# Reading an Antibody Interface: Mutations Against a Bacteriocin Immunity Protein

Our target was a bacteriocin immunity protein from Lactococcus sp. S-13, or perhaps one domain of it. Proteins of this family protect bacteria from the bacteriocins that they or their relatives make.

Target sequence: MKEEFSMGIFSPSAANFNVGETALLEQLINLILNPETTKDERAALTTAKKALEQKTSVAKVVNDLLNELMLAAVGLKMSPEMKSFYSKLYNNRSALKALETGAAGSTLLFSLFG

The binder was an antibody Fv, a VH domain paired with a VL domain, numbered here sequentially along each chain.

Starting design: VH: EVQLVQSGGGLVKPGGSLRLSCAASGITFLPLSMSWVRQAPGKGLEWVSVITLSGVINYADSVKGRFTISRDNSKNTLYLQMNSLRAEDTAVYYCARRYYDSSSDSQSWYWGQGTLVTVSS VL: DIQMTQSPSSLSASVGDRVTITCRASQSIFSYLNWYQQKPGKAPKLLIYAASRLQSGVPSRFSGSGSETEFTLTISSLHPDDFATYYCQQYDSYSPYTFGQGTKVEIK

Here is the predicted structure of the unmutated complex.
């Protein structure tokens, strides 16, 4: 079930996100807060979270995050949660990198991370 | 400090309805999830329902189809609509909220004071 | 649903004792686990979140460890204020939240 967020109760960092962007932000936060996330992974996730909060396009956020995580993931020592997250981004990278606007992007993001 | 104030409990006959409310005040952090949790007299905690930041909703099997969680973000208030109430729904109901503080990359979990719901003939 | 099983269901201990409570999940919940303390007539109080992170204001004698399916809450030296019931609770994003059945810590 989709739900639009009201600006009245959220911090400025979450204002005006659609439900798909909100789902991605929620996953980034969960991974940042996870003690099994490595220092290099956490740095990449934090950069992505801040970029998303500053309204950088999802396409750019995903592209940059995949590049950062590939470098940090050499040797494939990701936690199971990070592997699941990375796999979702990687397997859908063409569609995510092509996102410009709107409902189709929100639907994909929500289906992956909601 | 964040305060969660609950209202809406009471005595109701089987088959009746009640709506519980939980209003938040204080520091406004990002609400990662909002939940209802109940505790029958002398028993353990039982999760009832959750709504996440992105709007994903889940219920315990024992209440599916009878209870509805919702929120009003403009009023910073969480609701539980309880229909077709049964004796086994008698419990203290708590709202519990998970917040994220972006300034420190930390989380906090806050609980309301609890609201007694008694379902009895 | 993810089942959370606590062990033991109750224990008796003296002030100063080391207390260990375990919680097992029926499937991996990564590190998405909380530990709560509850005293009669009160709302639960969060002690540990994310399996091992101490909540602000909670004494350092409380600690949590574990990941995936097995988790432990440890009280290194029991204080009189620590006699209470303790609950684990998972909050994995792919499943409904659930609680363990509780562990009552009683004075010996």
């Amino acid at each position: 079930m989709k739900e639009e967020f009201s600006m009245g109760i959220f911090s400025p960092s979450a204002a005006n996100f659609n439900v798909g962007e909100t789902a991605l932000l929620e996953q980034l936060i969960n991974l940042i807060l996870n003690p099994e996330t490595t220092k290099d992974e956490r740095a990449a996730l934090t950069t992505a979270k801040k970029a998303l909060e500053q309204k950088t396009s999802v396409a750019k956020v995903v592209n940059d995050l995949l590049n950062e995580l590939m470098l940090a993931a050499v040797g494939l020592k990701m936690s199971p949660e990070m592997k699941s997250f990375y796999s979702k981004l990687y397997n859908n990278r063409s569609a995510l990198k092509a996102l410009e606007t709107g409902a189709a992007g929100s639907t994909l993001l929500f289906s992956l991370f909601g | 400090e964040v305060q969660l104030v609950q209202s809406g409990g009471g005595l109701v006959k089987p088959g009746g309805s009640l709506r519980l409310s939980c209003a938040a005040s204080g520091i406004t952090f990002l609400p990662l999830s909002m939940s209802w949790v109940r505790q029958a007299p002398g028993k353990g905690l039982e999760w009832v329902s959750v709504i996440t930041l992105s709007g994903v909703i889940n219920y315990a099997d024992s209440v599916k189809g009878r209870f509805t969680i919702s929120r009003d973000n403009s009023k910073n208030t969480l609701y539980l609509q309880m229909n077709s109430l049964r004796a086994e729904d008698t419990a203290v109901y708590y709202c519990a909220r998970r917040y994220y503080d972006s300034s420190s990359d930390s989380q906090s979990w806050y609980w309301g004071q609890g609201t007694l719901v008694t379902v009895s003939s | 649903d993810i089942q959370m099983t606590q062990s033991p269901s109750s224990l008796s201990a003296s002030v100063g004792d080391r207390v260990t409570i375990t919680c097992r999940a029926s499937q991996s919940i990564f590190s998405y686990l909380n530990w709560y303390q509850q005293k009669p007539g009160k709302a639960p109080k969060l002690l540990i979140y994310a399996a091992s992170r101490l909540q602000s204001g909670v004494p350092s004698r409380f600690s949590g460890s574990g990941s995936e399916t097995e988790f432990t809450l440890t009280i290194s030296s029991l204080h009189p204020d620590d006699f209470a019931t303790y609950y684990c609770q998972q909050y994995d994003s792919y499943s409904p939240y659930t609680f363990g059945q509780g562990t009552k810590v009683e004075i010996k």

Everything that follows came from computation: the structures were modelled, the outcomes were predicted, and no binding was measured.

Let us look at the site first. It was mostly helical on the target, with a greasy centre that included target Phe10, Thr22, Ile29, Ile32 and Leu33. Around it lay polar and charged target residues: Lys2, Glu26, Asn30, Lys49, Glu81 and Lys88. VH covered most of the centre. In CDR-H1, Leu30 and Pro31 lay against target Phe10, and Leu32 against target Ile29. In CDR-H2, Leu53 met target Thr22, while Ser54 hydrogen-bonded to target Glu26. CDR-H3 brought Arg98, Tyr100, Asp105 and Gln107 to the helix around target Asn30 and Leu33. VL sat towards one edge, with Phe30 against target Pro80 and Glu81, and Arg53 hydrogen-bonded to the backbone of target Leu33.

Each variant was compared with the current lead, the best design up to that moment. Try to guess each outcome before you hear it.

## 1. VH L32W

The first mutation was in CDR-H1, where VH Leu32 packed against target Ile29. Tryptophan kept the hydrophobic character but added a great deal of bulk.

The variant was a much poorer predicted binder, and the starting design remained the current lead. The model could no longer place the new side chain reliably, so we had no new contacts to read. The likely reason is size: a pocket that suited leucine may not have had room for a large double ring.

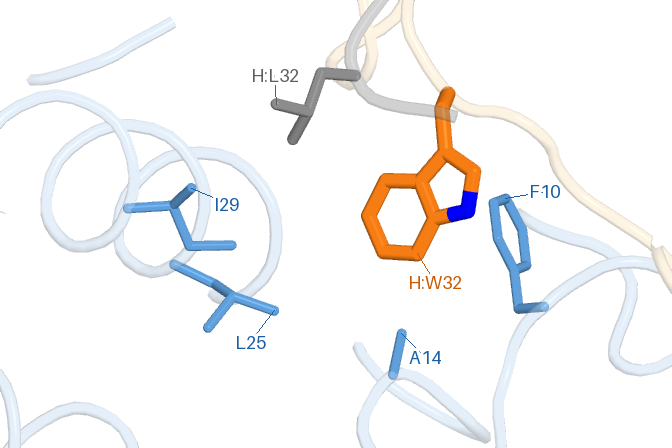
VH L32W laid onto the earlier design's pose, with the old side chain in gray, the new one in orange and target residues Phe10, Ala14, Leu25 and Ile29 in blue. In every panel, a dashed line is a polar contact in that particular model; the text follows the consensus of the predictions, so the two can differ.

## 2. VH Q107I

Next came CDR-H3, where VH Gln107 rested against target Leu33. Isoleucine replaced a polar side chain with a purely hydrophobic one, beside a hydrophobic neighbour.

The modelled interface deteriorated sharply, so Gln107 stayed. Residue 107 had no dependable placement in the new model. Matching grease with grease was evidently not enough here, and perhaps the polar end of glutamine mattered.

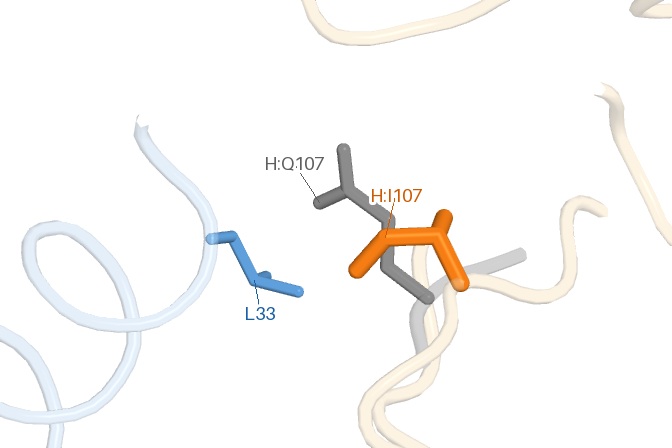
Close-up of VH Q107I with target residue Leu33.

## 3. VH I51T

VH Ile51 sits in CDR-H2, but it made no steady contact with the target. Threonine is smaller and carries a hydroxyl group.

Predicted affinity was much lower, and the mutation was not carried forward. The variant's pose was too uncertain to show any new contact. Since the original residue had not been touching the target, the harm probably arose within the antibody, where a hydrophobic side chain may have helped to support the loop.

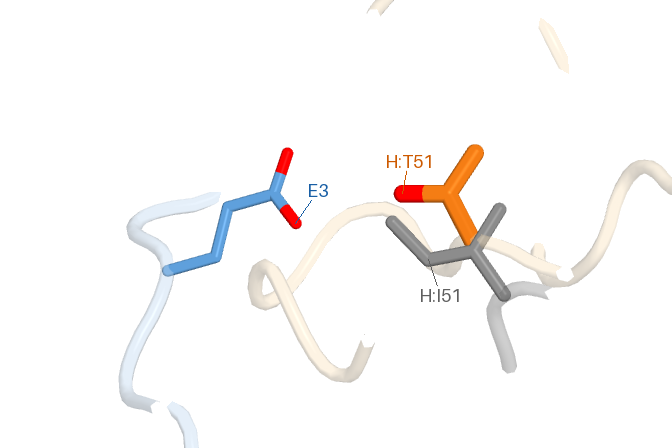
VH I51T laid onto the earlier design's pose, with target residue Glu3.

## 4. VH Y100L

VH Tyr100, in CDR-H3, packed against three target residues: Ile29, Leu33 and Lys49. Leucine was still hydrophobic, but it had neither the aromatic ring nor the hydroxyl.

This mutation was predicted to be strongly deleterious, leaving the current lead as it was. Leu100 could not be positioned with confidence. Leucine probably offered too little surface to span the area that the tyrosine ring had covered.

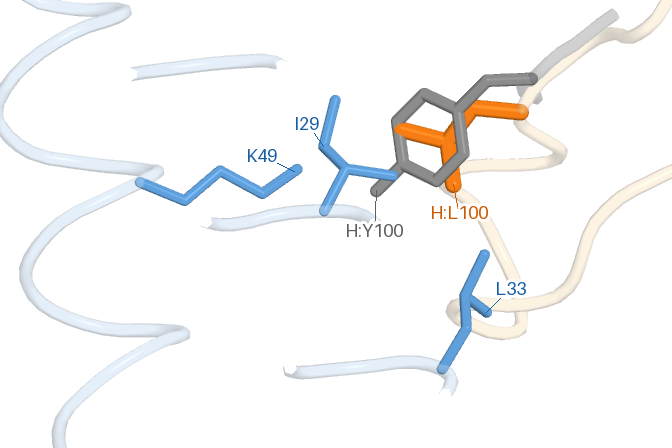
Close-up of VH Y100L with target residues Ile29, Leu33 and Lys49.

## 5. VH R98P

Also in CDR-H3, VH Arg98 made a hydrogen bond to target Asn30. Proline has no polar side chain group, and its ring restricts the backbone.

Binding was predicted to diminish greatly, so Arg98 was kept. No trustworthy contact could be assigned to Pro98. Proline could not have replaced the hydrogen bond, and its rigidity may have disturbed the loop as well; one variant cannot separate the two.

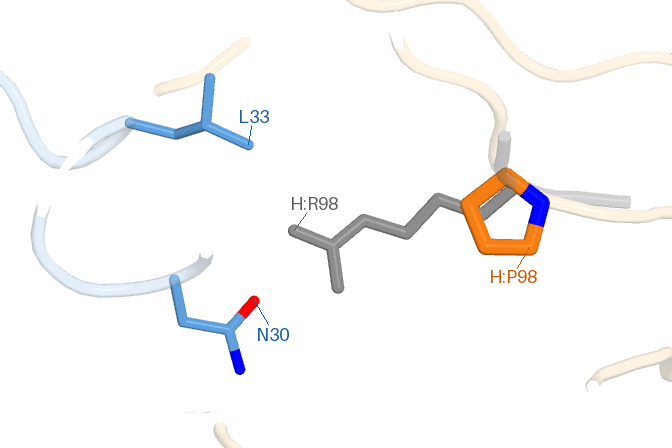
VH R98P laid onto the earlier design's pose, with target residues Asn30 and Leu33.

## 6. VH I57T

Here was a second isoleucine-to-threonine change in CDR-H2, again at a residue without steady target contact. Would VH Ile57 behave like Ile51?

It did not: the mutation was predicted to be neutral, and with no gain to bank, the current lead was unchanged. Thr57 did not touch the target either. Elsewhere, VL Tyr94 lost its hydrogen bond to target Lys88, with no clear predicted cost. Position 57 probably depended less on a hydrophobic side chain than position 51 did.

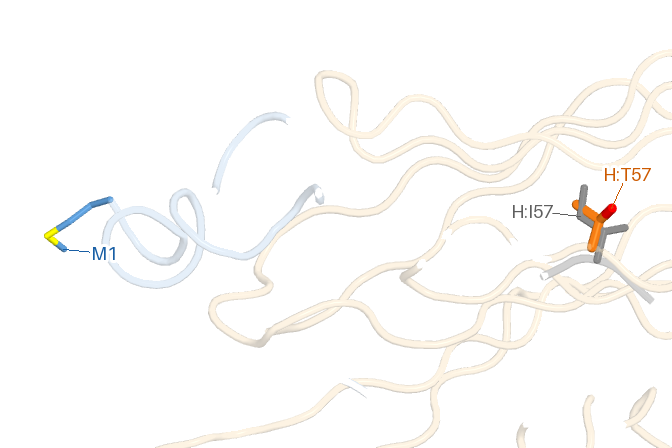
Close-up of VH I57T with target residue Met1.

## 7. VH Y100D

We returned to VH Tyr100, still packed against target Ile29, Leu33 and Lys49. Aspartate replaced the aromatic ring with a short, negatively charged side chain. Target Lys49 might have welcomed that charge; the two hydrophobic neighbours would not.

The variant was a poorer predicted binder, though the drop was less severe than with leucine, and Tyr100 stayed. The model gave Asp100 no settled position, so a salt bridge to target Lys49 could not be claimed. The loss of the aromatic surface is the likeliest explanation.

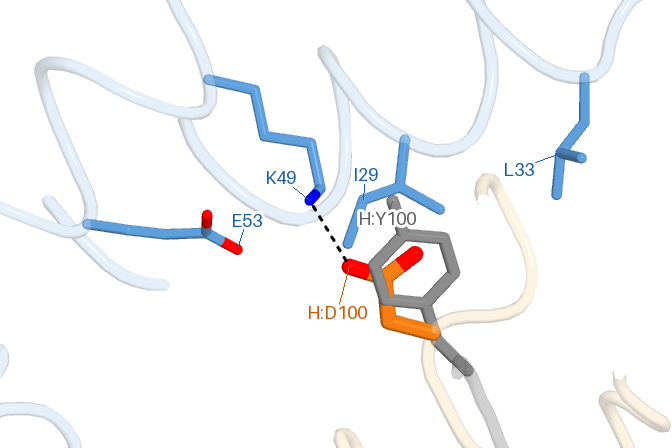
Close-up of VH Y100D with target residues Ile29, Leu33, Lys49 and Glu53.

## 8. VH L53Y

In CDR-H2, VH Leu53 packed on target Thr22. Tyrosine brought a longer, aromatic side chain with a hydroxyl at its tip.

Predicted affinity fell steeply, and the mutation was dropped. Tyr53 had no reliable pose from which to read contacts. Its extra size was probably hard to fit against the target's helices, although the added polarity could also have played a part.

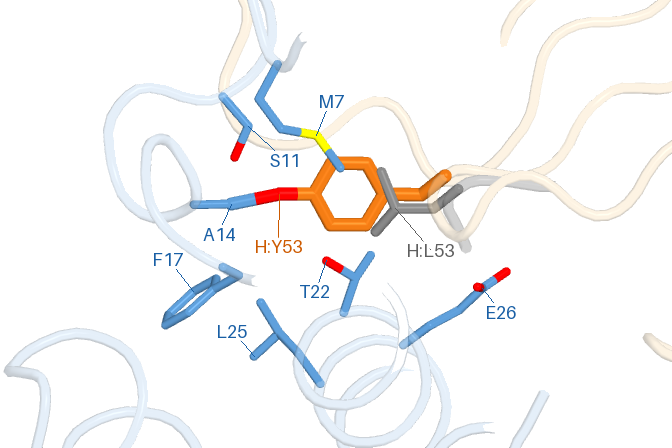
Close-up of VH L53Y with target residues Met7, Ser11, Ala14, Phe17, Thr22, Leu25 and Glu26.

## 9. VH Y100S

VH Tyr100 was tested again, with the same three target partners, Ile29, Leu33 and Lys49. Serine kept a hydroxyl but removed the ring altogether.

The modelled interface became far worse, and tyrosine held its place in the current lead. Ser100 was not placed with any certainty. With leucine, aspartate and serine all predicted to weaken binding, the common factor was the missing aromatic ring.

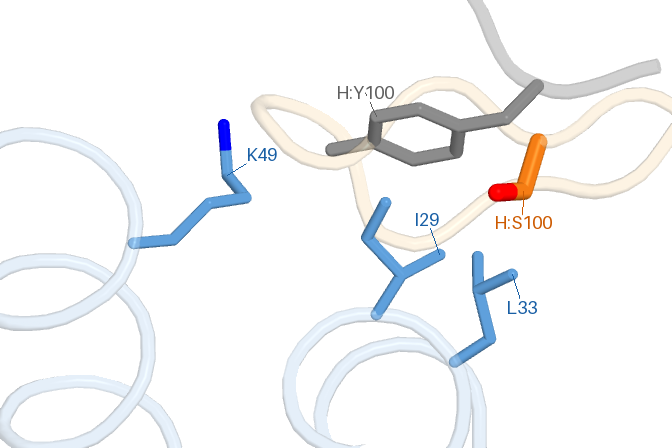
VH Y100S laid onto the earlier design's pose, with target residues Ile29, Leu33 and Lys49.

## 10. VH L32E

Back in CDR-H1, VH Leu32 packed against target Ile29. Glutamate put a negative charge where there had been a hydrophobic side chain.

This was predicted to be highly deleterious, so Leu32 remained. The model did not settle on a position for Glu32. A charge beside isoleucine is costly unless something compensates for it, and no compensating partner was evident.

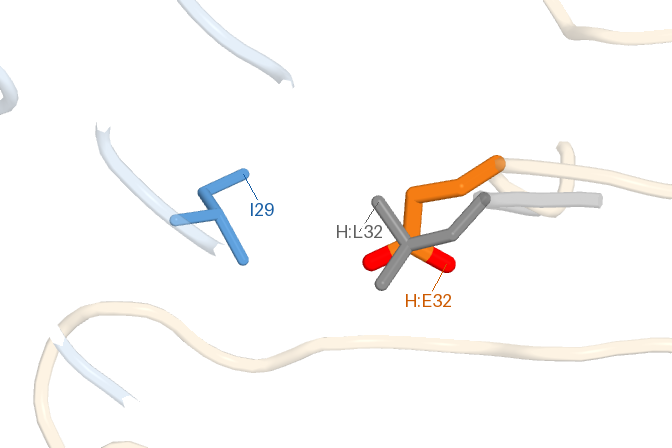
VH L32E laid onto the earlier design's pose, with target residue Ile29.

## 11. VH L53F

VH Leu53, the CDR-H2 residue that packed on target Thr22, was changed once more. Phenylalanine was aromatic like tyrosine, but had no hydroxyl.

It too was a much poorer predicted binder, and the current lead kept its leucine. Once again the new side chain lacked a believable placement. As phenylalanine had failed without any added polarity, the bulk of the ring became the simpler explanation for both variants.

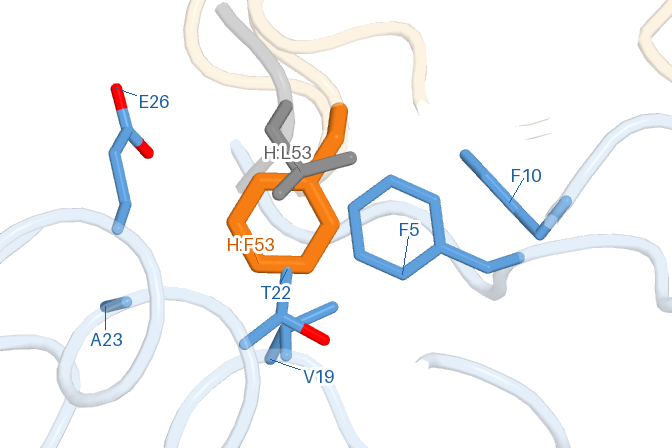
VH L53F laid onto the earlier design's pose, with target residues Phe5, Phe10, Val19, Thr22, Ala23 and Glu26.

## 12. VH S102D

VH Ser102, in CDR-H3, made only marginal contact with target Lys49. Aspartate added a negative charge, close to that lysine but also near target Glu53.

The mutation was predicted to be beneficial, and S102D was carried into the new current lead. Asp102 formed a salt bridge with target Lys49, while sitting near the like charge of target Glu53. On VL, Glu68 now packed on target Pro80, and Tyr94 gained contact with target Phe113 and a hydrogen bond to the backbone of target Leu112. The attraction to lysine probably outweighed the repulsion from glutamate.

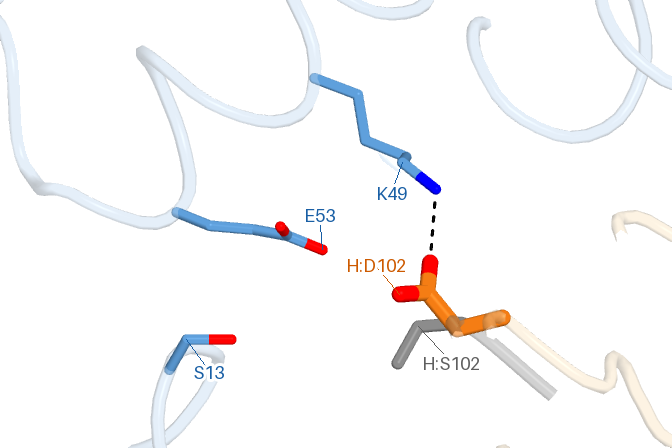
Close-up of VH S102D with target residues Ser13, Lys49 and Glu53.

## 13. VH S106P

With Asp102 in place, the next mutation fell at VH Ser106, in CDR-H3, which only grazed target Leu33. Proline offered more hydrophobic surface but less backbone freedom.

Predicted binding was greatly reduced, and Ser106 was retained. Pro106 did pack against target Leu33, yet the whole pose shifted. VH Asp105 lost its contact with target Ile32, and VL Tyr94 lost its hydrogen bond to the backbone of target Leu112. A stiffer loop may explain why one gained contact came with losses elsewhere.

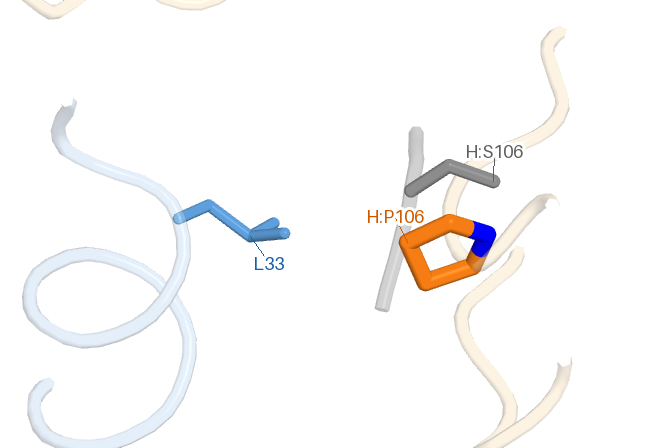
Close-up of VH S106P with target residue Leu33.

## 14. VH Q107E

VH Gln107 still packed on target Leu33. Glutamate is almost the same size and shape as glutamine, but carries a negative charge.

The variant was a better predicted binder, so Q107E joined S102D in the current lead. Glu107 packed on target Leu33 just as glutamine had. On VL, Ala50 gained contact with target Pro35, while Ser67 lost its hydrogen bond to target Glu36 and Tyr94 its bond to the backbone of target Leu112. These mixed changes do not explain the improvement.

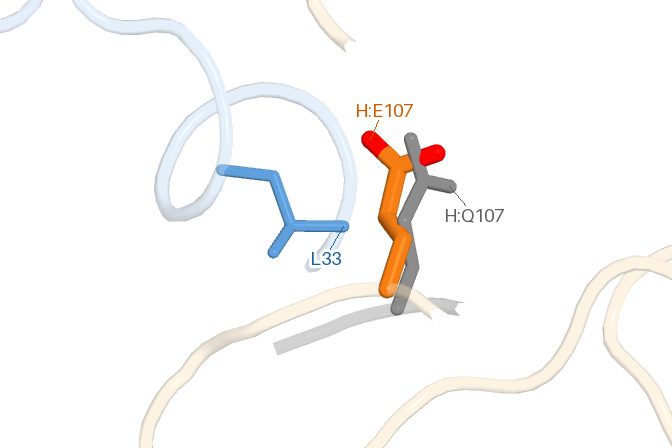
Close-up of VH Q107E with target residue Leu33.

## 15. VH E107Y

The newly placed VH Glu107, packed on target Leu33, was then replaced by tyrosine: larger, aromatic and uncharged.

The modelled interface deteriorated badly, and Glu107 stayed. Tyr107 could not be located with confidence. Glutamine and glutamate had both been accommodated here, whereas isoleucine and tyrosine had not, which suggests a preference for a slim side chain with a strongly polar end.

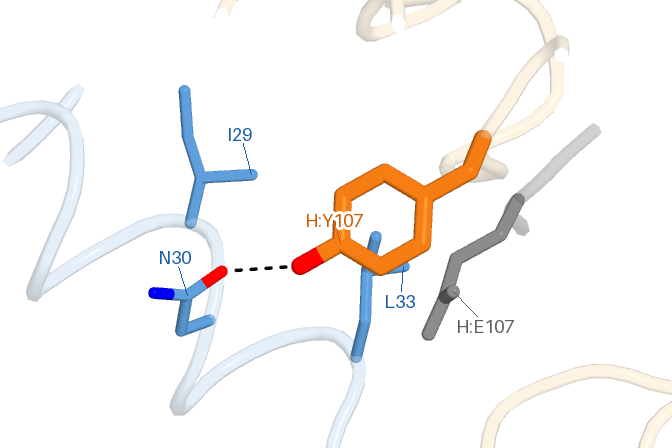
Close-up of VH E107Y with target residues Ile29, Asn30 and Leu33.

## 16. VH S33T

VH Ser33, in CDR-H1, had no steady contact with the target. Threonine added just one methyl group.

Predicted affinity was lower, and the mutation was not kept. Thr33 made no target contact either. Nearby, VH Leu30 gained packing on target Met7, and VL Ser67 regained a hydrogen bond to target Glu36. Those gains run against the outcome, so the contacts leave it unexplained.

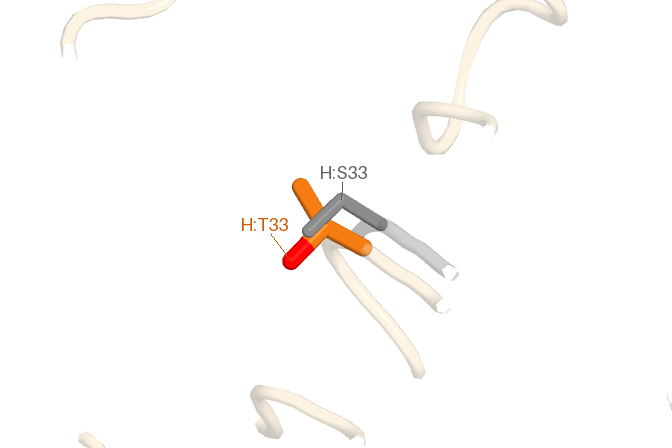
Close-up of VH S33T, with no target residue close enough to be drawn.

## 17. VL S95R

Finally, a mutation on VL. Ser95, in CDR-L3, made no steady target contact, and arginine introduced a long, positively charged side chain.

It was predicted to be neutral, so the current lead stood. Arg95 found no steady partner on the target, although VL Arg53 gained packing on target Pro35. A side chain that does not engage the target would be expected to change little.

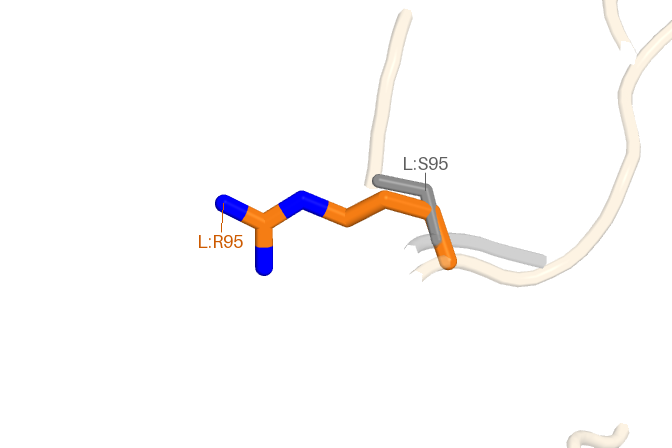
Close-up of VL S95R, with no target residue close enough to be drawn.

## The final design

The overall best was the starting design with two VH mutations, S102D + Q107E. It was a far better predicted binder than the start, and its interface was modelled with confidence.

Final design: VH: EVQLVQSGGGLVKPGGSLRLSCAASGITFLPLSMSWVRQAPGKGLEWVSVITLSGVINYADSVKGRFTISRDNSKNTLYLQMNSLRAEDTAVYYCARRYYDDSSDSESWYWGQGTLVTVSS VL: DIQMTQSPSSLSASVGDRVTITCRASQSIFSYLNWYQQKPGKAPKLLIYAASRLQSGVPSRFSGSGSETEFTLTISSLHPDDFATYYCQQYDSYSPYTFGQGTKVEIK

In this final model, VH Asp102 formed its salt bridge with target Lys2 rather than Lys49, so its exact partner remained uncertain. VH Leu53 reached target Ile9, Phe10 and Thr22, and its backbone hydrogen-bonded to target Glu26. VH Tyr100 packed on target Phe10, Ile29 and Leu33.

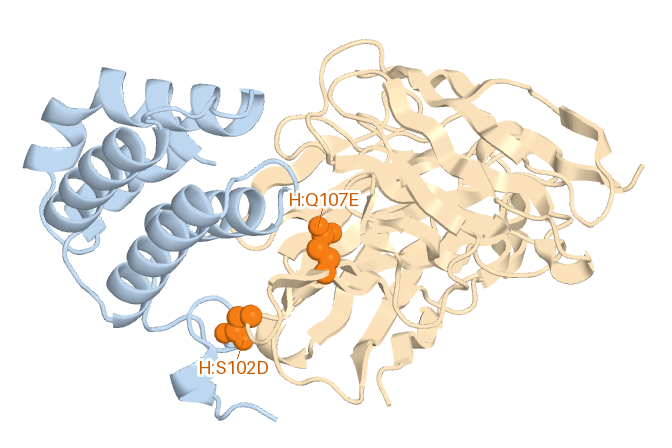
The whole final complex, with the target in pale blue, the binder in pale orange and the side chains that differ from the start as orange spheres.

## What this target wants from a binder

The predictions favor a VH-led interface built on a well-fitted hydrophobic centre. Position 32 favored leucine against target Ile29; both a bulky tryptophan and a charged glutamate were predicted to fail. Position 53 also favored leucine, since two larger aromatic residues fared much worse. Position 100 favored tyrosine, whose broad ring covered target Ile29 and Leu33, and none of its three smaller replacements held up.

Around that centre, polar chemistry mattered. An acidic residue at position 102 was favored near the target's lysines, whether Lys2 or Lys49. Position 107 favored glutamate, then glutamine, over isoleucine or tyrosine, though the contacts do not show why the charge helped. Arginine at position 98 suited target Asn30, but only proline was tried in its place. VH Ser54, with its hydrogen bonds to target Glu26, looks worth keeping, though it was never tested.

The predictions also advise care with residues that support the loops. Proline at 98 or 106 was costly, as was threonine at 51, and even the small change at 33 hurt. Positions 57 on VH and 95 on VL were more tolerant, but the one mutation tried at each brought no gain. So the computed advice is to keep the leucines and the tyrosine, place negative charge where a target lysine can meet it, and avoid extra bulk or stiffness in loops that already fit.